# Substitution rounds on a nanobody against a Chryseolinea DUF3828 protein

Target, the DUF3828 domain-containing protein from Chryseolinea: MKTTVITFAALSLSLTAFVSNPMVTEKTITTATSEQMAERVVSALRESSAEHYASLFPTVSDFHAVMEESAEIYGSSLQDAQSEFERTYHANLLPAVKASFESLLERGKEKGIDWKSIRYVGIELTENTSERFGAVPVTIVFASGAKEYRIKMDRAMVLDGQWKVSQFLKLV

Starting nanobody, numbered sequentially along the chain: QVQLVESGGGLVQVGGSLRLSCVVSGSFFLLYDIGWYRQAPGKRREMVADIDRRGKAGYAGSVKGRFTISRDNAKKTSYLQMNNVKPEDTGVYYCRLEFFFDYWGQGTQVTVSS

Structure prediction before any mutation:
Amino acid sequence: MKTTVITFAALSLSLTAFVSNPMVTEKTITTATSEQMAERVVSALRESSAEHYASLFPTVSDFHAVMEESAEIYGSSLQDAQSEFERTYHANLLPAVKASFESLLERGKEKGIDWKSIRYVGIELTENTSERFGAVPVTIVFASGAKEYRIKMDRAMVLDGQWKVSQFLKLV
Amino acid sequence: QVQLVESGGGLVQVGGSLRLSCVVSGSFFLLYDIGWYRQAPGKRREMVADIDRRGKAGYAGSVKGRFTISRDNAKKTSYLQMNNVKPEDTGVYYCRLEFFFDYWGQGTQVTVSS
Repeated sequence: MKTTVITFAALSLSLTAFVSNPMVTEKTITTATSEQMAERVVSALRESSAEHYASLFPTVSDFHAVMEESAEIYGSSLQDAQSEFERTYHANLLPAVKASFESLLERGKEKGIDWKSIRYVGIELTENTSERFGAVPVTIVFASGAKEYRIKMDRAMVLDGQWKVSQFLKLV
Repeated sequence: QVQLVESGGGLVQVGGSLRLSCVVSGSFFLLYDIGWYRQAPGKRREMVADIDRRGKAGYAGSVKGRFTISRDNAKKTSYLQMNNVKPEDTGVYYCRLEFFFDYWGQGTQVTVSS
């Protein structure tokens, strides 16, 4: 995890500032809060869009920036390490992210979830020792018809003030 | 591609000290936070300590003040220094890289004898 500074307590204490007036200017909702991230995860599921879901993960550029924080240790090998990570990202990580999303959609269909009509209900943040300095386990609650469902990730992370999905989702 | 190898476990007397090591292969060590976990017989695996890539450490209450986690990023190694060990510290100790894919070592046994 984090690979980056997690300021979860401070961000969660922002009271999940929600833009309630869509007529406010083009400066719109970002994933500056965990609830905003969760709402975008639910939106990606509703759209059945693996691409939208993958966009919520850190990018190659995000990881390159994290590696640069340790430039002194990498030394002359920094660019090679960044290139190796980019290859691994595209060959392994990104395909795995998309495959896990498709698998989640299949499992939900088996449980009777009508993805196109789901709606966001809330986010639950659970206690564990990682809250002291690491990523925080996240549970996202959504509804399909009259039933509520939960999806969990073991870790979310904050990069440049944006909440990023950093684990595969599990339907509970 | 990524492998974690724990070492340094063994038999230690109550009140004694032991140092565990976790050597990690691969170029991406610096992207990971590192956690140490333990599992006693019949119990769930529990987190003992973790350390972020910049060296900021955290500890479970049961080991705080007795255990010290560290990492040597140049050697791709994390250490768990166990001091003043107690019988309840007996168990298999695992290191874990905490990232998209969670990677676990195979574990090293620590047995605290009186």

All structures and binding effects here were computed, and would need experiments to confirm them.

## Round 1: L30V+F99G

Binder L30 (CDR1) lay against target S70, I73 and Y74, while F99 (CDR3) touched target F63 and made a backbone hydrogen bond to Q167. Predicted affinity after L30V+F99G stood above that of the starting design, and the variant became the reference. V30 retained target S70 and Y74, and G99 kept the backbone bond. Contacts were shed, so they did not explain the gain.

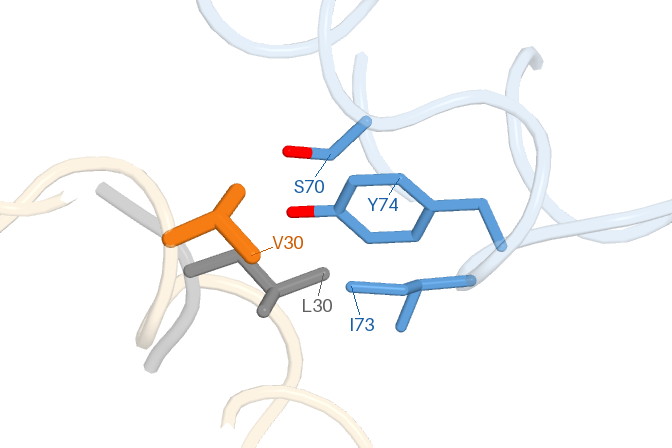
L30V beside target S70, I73 and Y74, with the old side chain gray, the new one orange and target residues blue. Dashes in these pictures mark polar contacts in a single prediction; the text follows the consensus of the predictions, so the two can differ.

## Round 2: L31W+G99E

Binder L31 (CDR1) sat among target F63, V66, M67 and F85, and G99 bonded to target Q167. The computed binding call for L31W+G99E was a loss. W31 left target M67 and F85 and reached P58, M157 and L159, while E99 lost the backbone bond. The indole may have been too large for leucine's site.

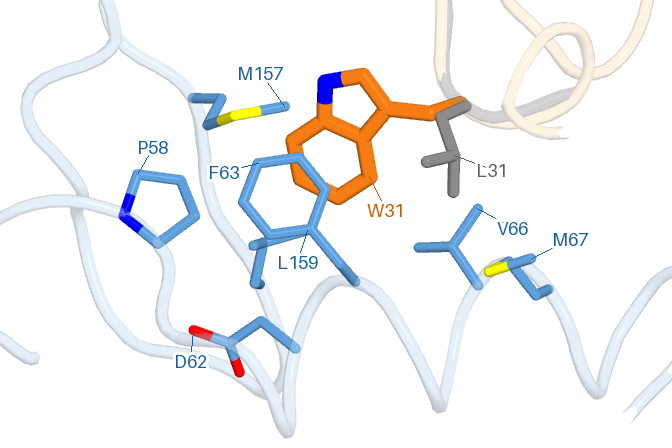
L31W with target P58, F63, V66, M67, M157 and L159.

## Round 3: E98I+F100V

In CDR3, E98 formed salt bridges with target R132 and R155, and F100 contacted target F63 and L93. Modelled binding strength for E98I+F100V seemed higher than for the reference, and both substitutions were carried forward. I98 still leaned on target R155, which gained a salt bridge to binder D50. V100 nestled among target F57, L93, S166 and F168, hydrogen-bonding backbone to backbone with S166. The smaller side chain perhaps let the loop settle closer.

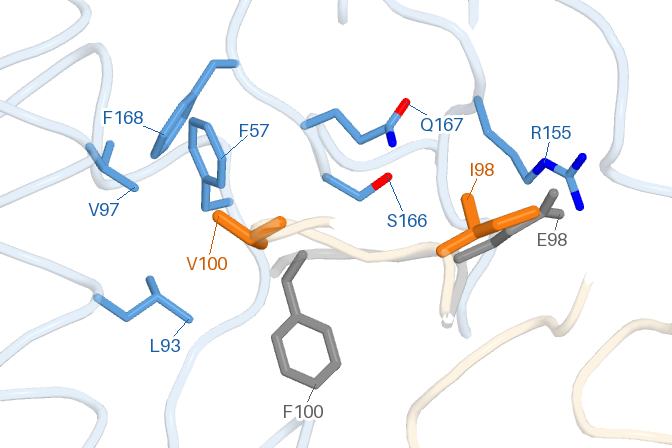
F100V and E98I with target F57, L93, R155, S166 and F168.

## Round 4: D33W+D102H

Binder D33 (CDR1) paired with target R155, while D102 (CDR3) hydrogen-bonded to target Q167 near the like-charged D154. The variant's predicted affinity stayed about level with the reference, which was retained. W33 covered target G134, A135 and R155, and H102 only grazed Q167. Salt bridges from binder D50 to target R132 and binder R96 to target D154 disappeared. New packing may have offset the lost charge pairs.

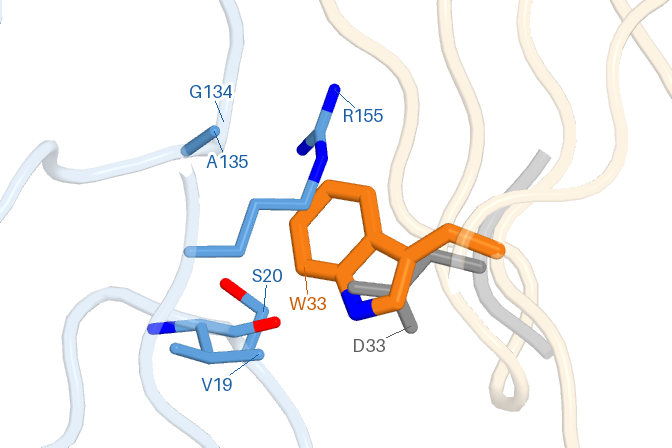
D33W with target G134, A135 and R155.

## Round 5: D33A+R53K+A57P

Binder D33 paired with target R155. In CDR2, R53 rested on target V66 and formed a salt bridge with E69, and A57 brushed target E131. Following these substitutions, computed affinity decreased sharply from the reference. The pose shifted: A33 met target F133, P57 skimmed R132, and K53 held no lasting contact. Losing charge pairs to target E69, D154 and R155 together probably loosened the interface.

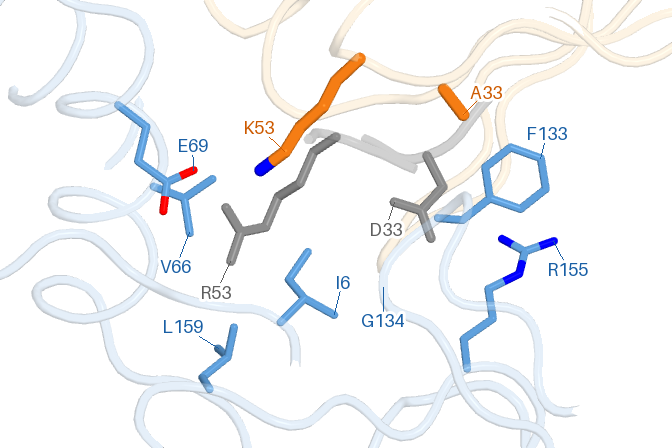
R53K and D33A with target V66, E69, F133 and R155.

## Round 6: S27Y+F28L+L31D

In CDR1, S27 hydrogen-bonded to target Y74 and E84, F28 lay against target M67, E84 and F85, and L31 occupied its hydrophobic site. Predicted affinity afterwards stood far below that of the reference. No reliable pose emerged. Burying a carboxylate at position 31 would be costly, though its effect was not isolated.

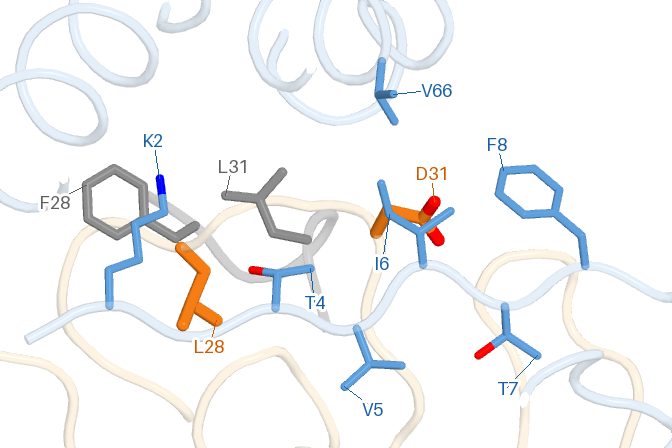
L31D and F28L with target residues including T4, I6, F8 and V66.

## Round 7: R96G+G99S

Binder R96 (CDR3) formed a salt bridge with target D154, and G99 bonded through its backbone to target Q167. The modelled binding call was essentially no change, so the reference stayed. G96 made no persistent contact, S99 barely reached target Q167, and binder V100 lost its hold on target S166. These interactions appeared dispensable here, although the contacts did not show why.

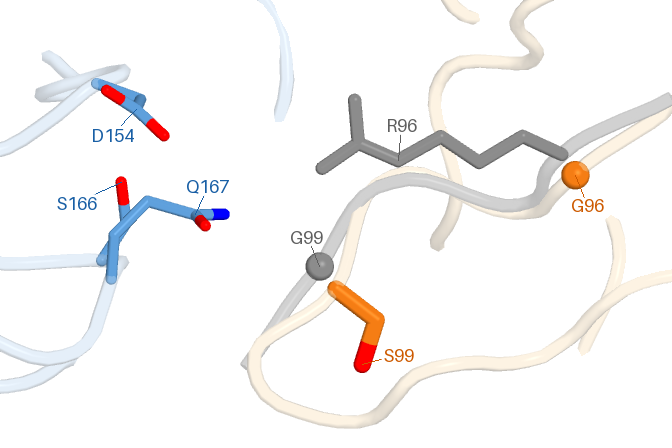
G99S and R96G with target D154, S166 and Q167.

## Round 8: L31F+V100I

Binder L31 contacted target F63, V66, M67 and F85, and V100 contacted target F57, L93, S166 and F168. Predicted binding strength seemed much lower than for the reference. F31 kept the same neighbours, while I100 added target F63 but lost the backbone bond to S166. The bonds from binder D50 to target R132 and binder D102 to target Q167 also went. Extra bulk on both sides of target F63 may have prevented close seating.

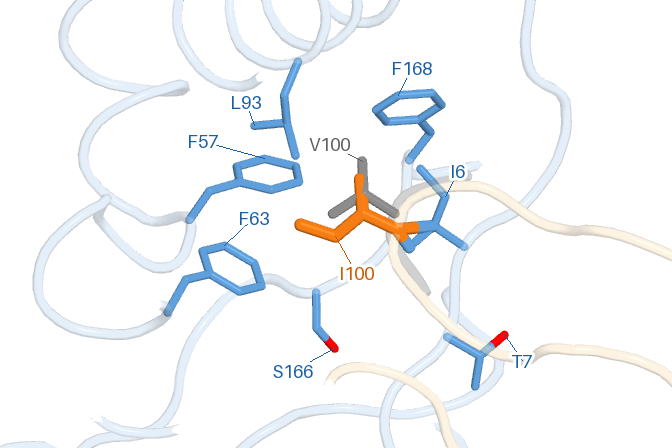
V100I with target F57, F63, L93, S166 and F168.

## Round 9: F28H+D102H

Binder F28 rested on target M67, E84 and F85, and D102 hydrogen-bonded to target Q167. The variant's computed affinity sank below the reference. H28 kept target M67 and F85 and hydrogen-bonded to E84, H102 kept the Q167 bond, and binder R96 lost target D154. Since D102H had been tolerated in round 4, the more polar ring at position 28 was the likelier cause.

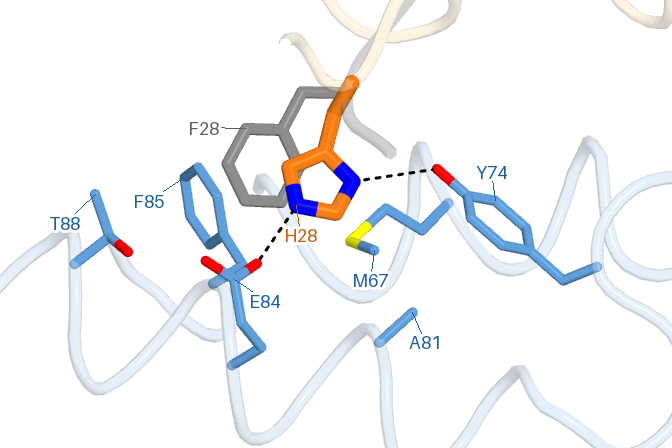
F28H with target M67, E84 and F85.

## Round 10: S27L+G99S

Binder S27 hydrogen-bonded to target E84 and, through its backbone, to Y74, while G99 bonded to target Q167. Modelled affinity was roughly maintained, and the reference was kept. Both backbone bonds survived, and L27 lay against target E84 instead of bonding to it. These positions seemed to work mainly through their backbones.

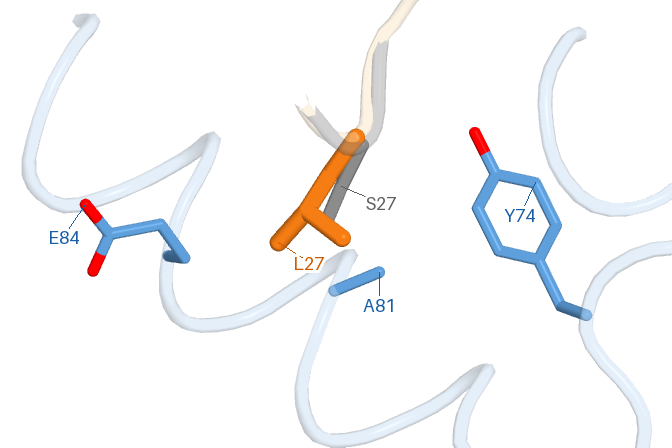
S27L with target Y74, A81 and E84.

## Round 11: V30F+I98E+V100F

Binder V30 touched target M67, S70 and Y74, I98 leaned on target R155, and V100 sat by target F57, L93, S166 and F168. Predicted affinity after these substitutions stood far below that of the reference. No pose could be assigned with confidence. The variant differed from the round 1 design only by V30F, suggesting that a ring there did not fit against the target helix.

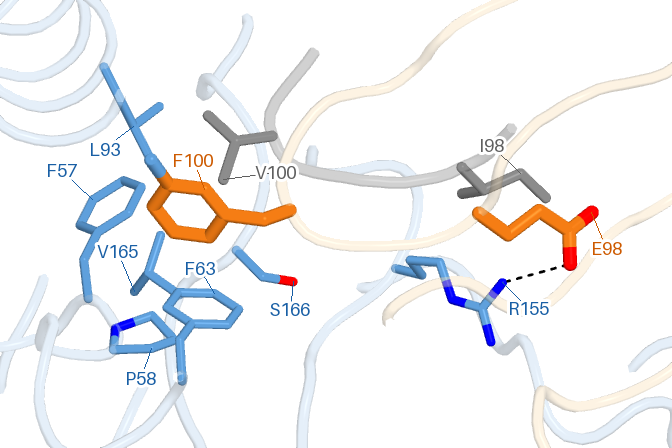
V100F and I98E with target F57, F63, L93, R155 and S166.

## Round 12: K56G+G58I+F101Q

In CDR2, K56 and G58 grazed target E131 and R132, respectively. F101 (CDR3) contacted target L93, A96 and F168. The computed binding call was a gain, and this variant became the reference. G56 made a backbone hydrogen bond to target R132, I58 lay against that arginine, and binder R54 gained target F133. Q101 kept target L93 and F168. A closer CDR2 fit plausibly helped, though no substitution was tested alone.

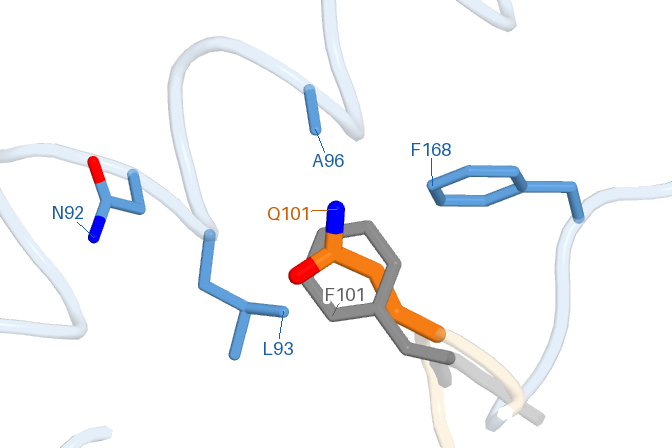
F101Q with target N92, L93, A96 and F168.

## Round 13: L31W+D50Q

Binder L31 filled the site beside target F63 and F85, and D50 (CDR2) formed salt bridges with target R132 and R155. Predicted binding strength seemed far lower than for the reference. The complex had no dependable pose. Crowding at position 31, as suspected earlier, and loss of the negative charge could both have contributed.

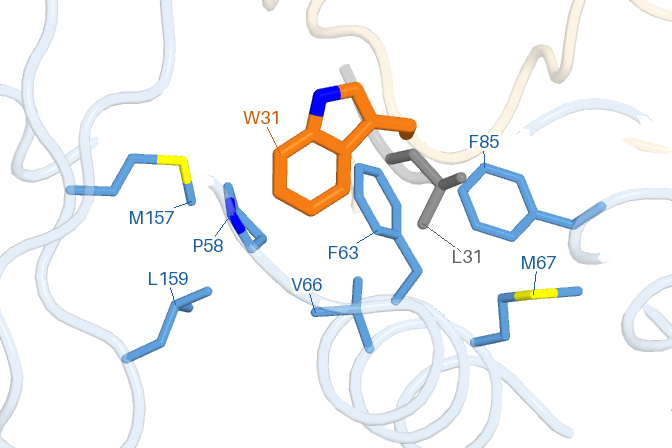
L31W with target F63, V66, M67, F85 and L159.

## Round 14: S27E+F28N+D52R

Binder S27 bonded to target Y74, F28 lay on target M67, E84 and F85, and D52 (CDR2) paired with target R132. The variant's modelled affinity sank far below the reference. The pose moved: E27 kept its backbone bond, N28 made only glancing contacts, and R52 had no steady partner. Binder D33 and D50 lost target R155. Likely causes were the missing aromatic ring and a positive charge facing target R132.

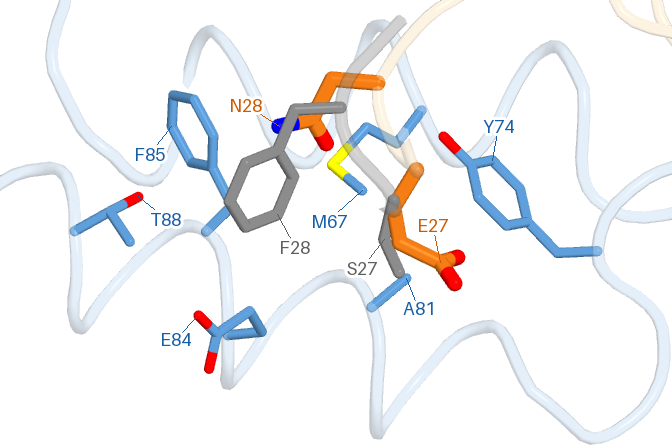
F28N and S27E with target M67, Y74, E84 and F85.

## Round 15: V30I+I58Q+D102Q

Binder V30 touched target M67, S70 and Y74, I58 rested on target R132, and D102 hydrogen-bonded to target Q167. Computed affinity decreased relative to the reference. I30 added target V66, Q58 stayed on R132, and Q102 scarcely met Q167. The weakened Q167 contact or extra bulk at position 30 may have been responsible.

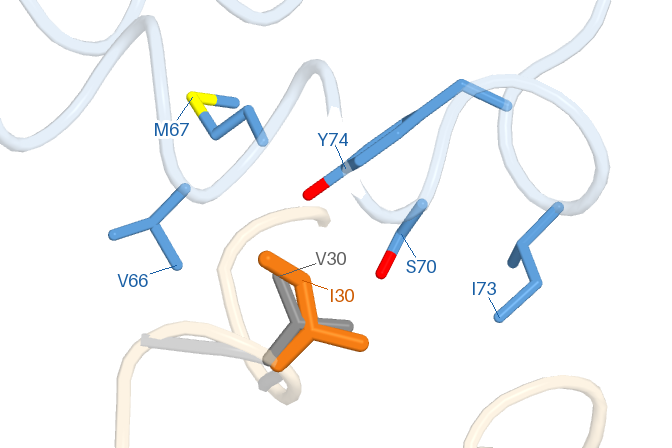
V30I with target V66, M67, S70 and Y74.

## The final design and what the target favored

The best design came from round 12 and carried L30V+K56G+G58I+E98I+F99G+F100V+F101Q. Its interface was modelled confidently, and its predicted binding was far stronger than that of the starting nanobody.

Final sequence: QVQLVESGGGLVQVGGSLRLSCVVSGSFFVLYDIGWYRQAPGKRREMVADIDRRGGAIYAGSVKGRFTISRDNAKKTSYLQMNNVKPEDTGVYYCRLIGVQDYWGQGTQVTVSS

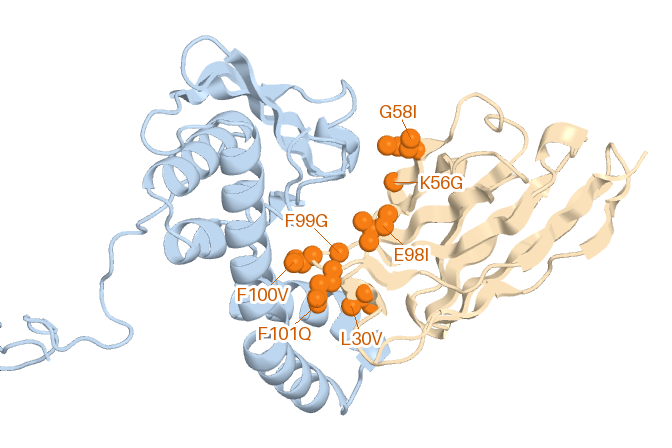
The final complex, with the target pale blue, the binder pale orange and side chains differing from the start as orange spheres.

The predictions favored closely sized hydrophobic side chains against the target's helices: binder F28 on target M67 and F85, V30 by target S70 and Y74, and L31 among target F63, V66, M67 and F85. In CDR3 they favored I98 against target R155, a small residue at 99 with its backbone toward target Q167, and V100 beside target F57, L93, S166 and F168.

Around target R132 and R155, they favored acidic binder residues at 50 and 52, supported by G56 and I58, with aspartate or possibly tryptophan at 33. The best design also kept binder R53 opposite target E69. Binder positions 27 and 96 appeared more forgiving.

Most substitutions were tested in groups, so individual effects remained inferences. With that limit, the predictions argued against enlarging binder residues 30, 31 or 100, placing polar side chains at 28 or 31, and removing or reversing the negative charges at 50 and 52.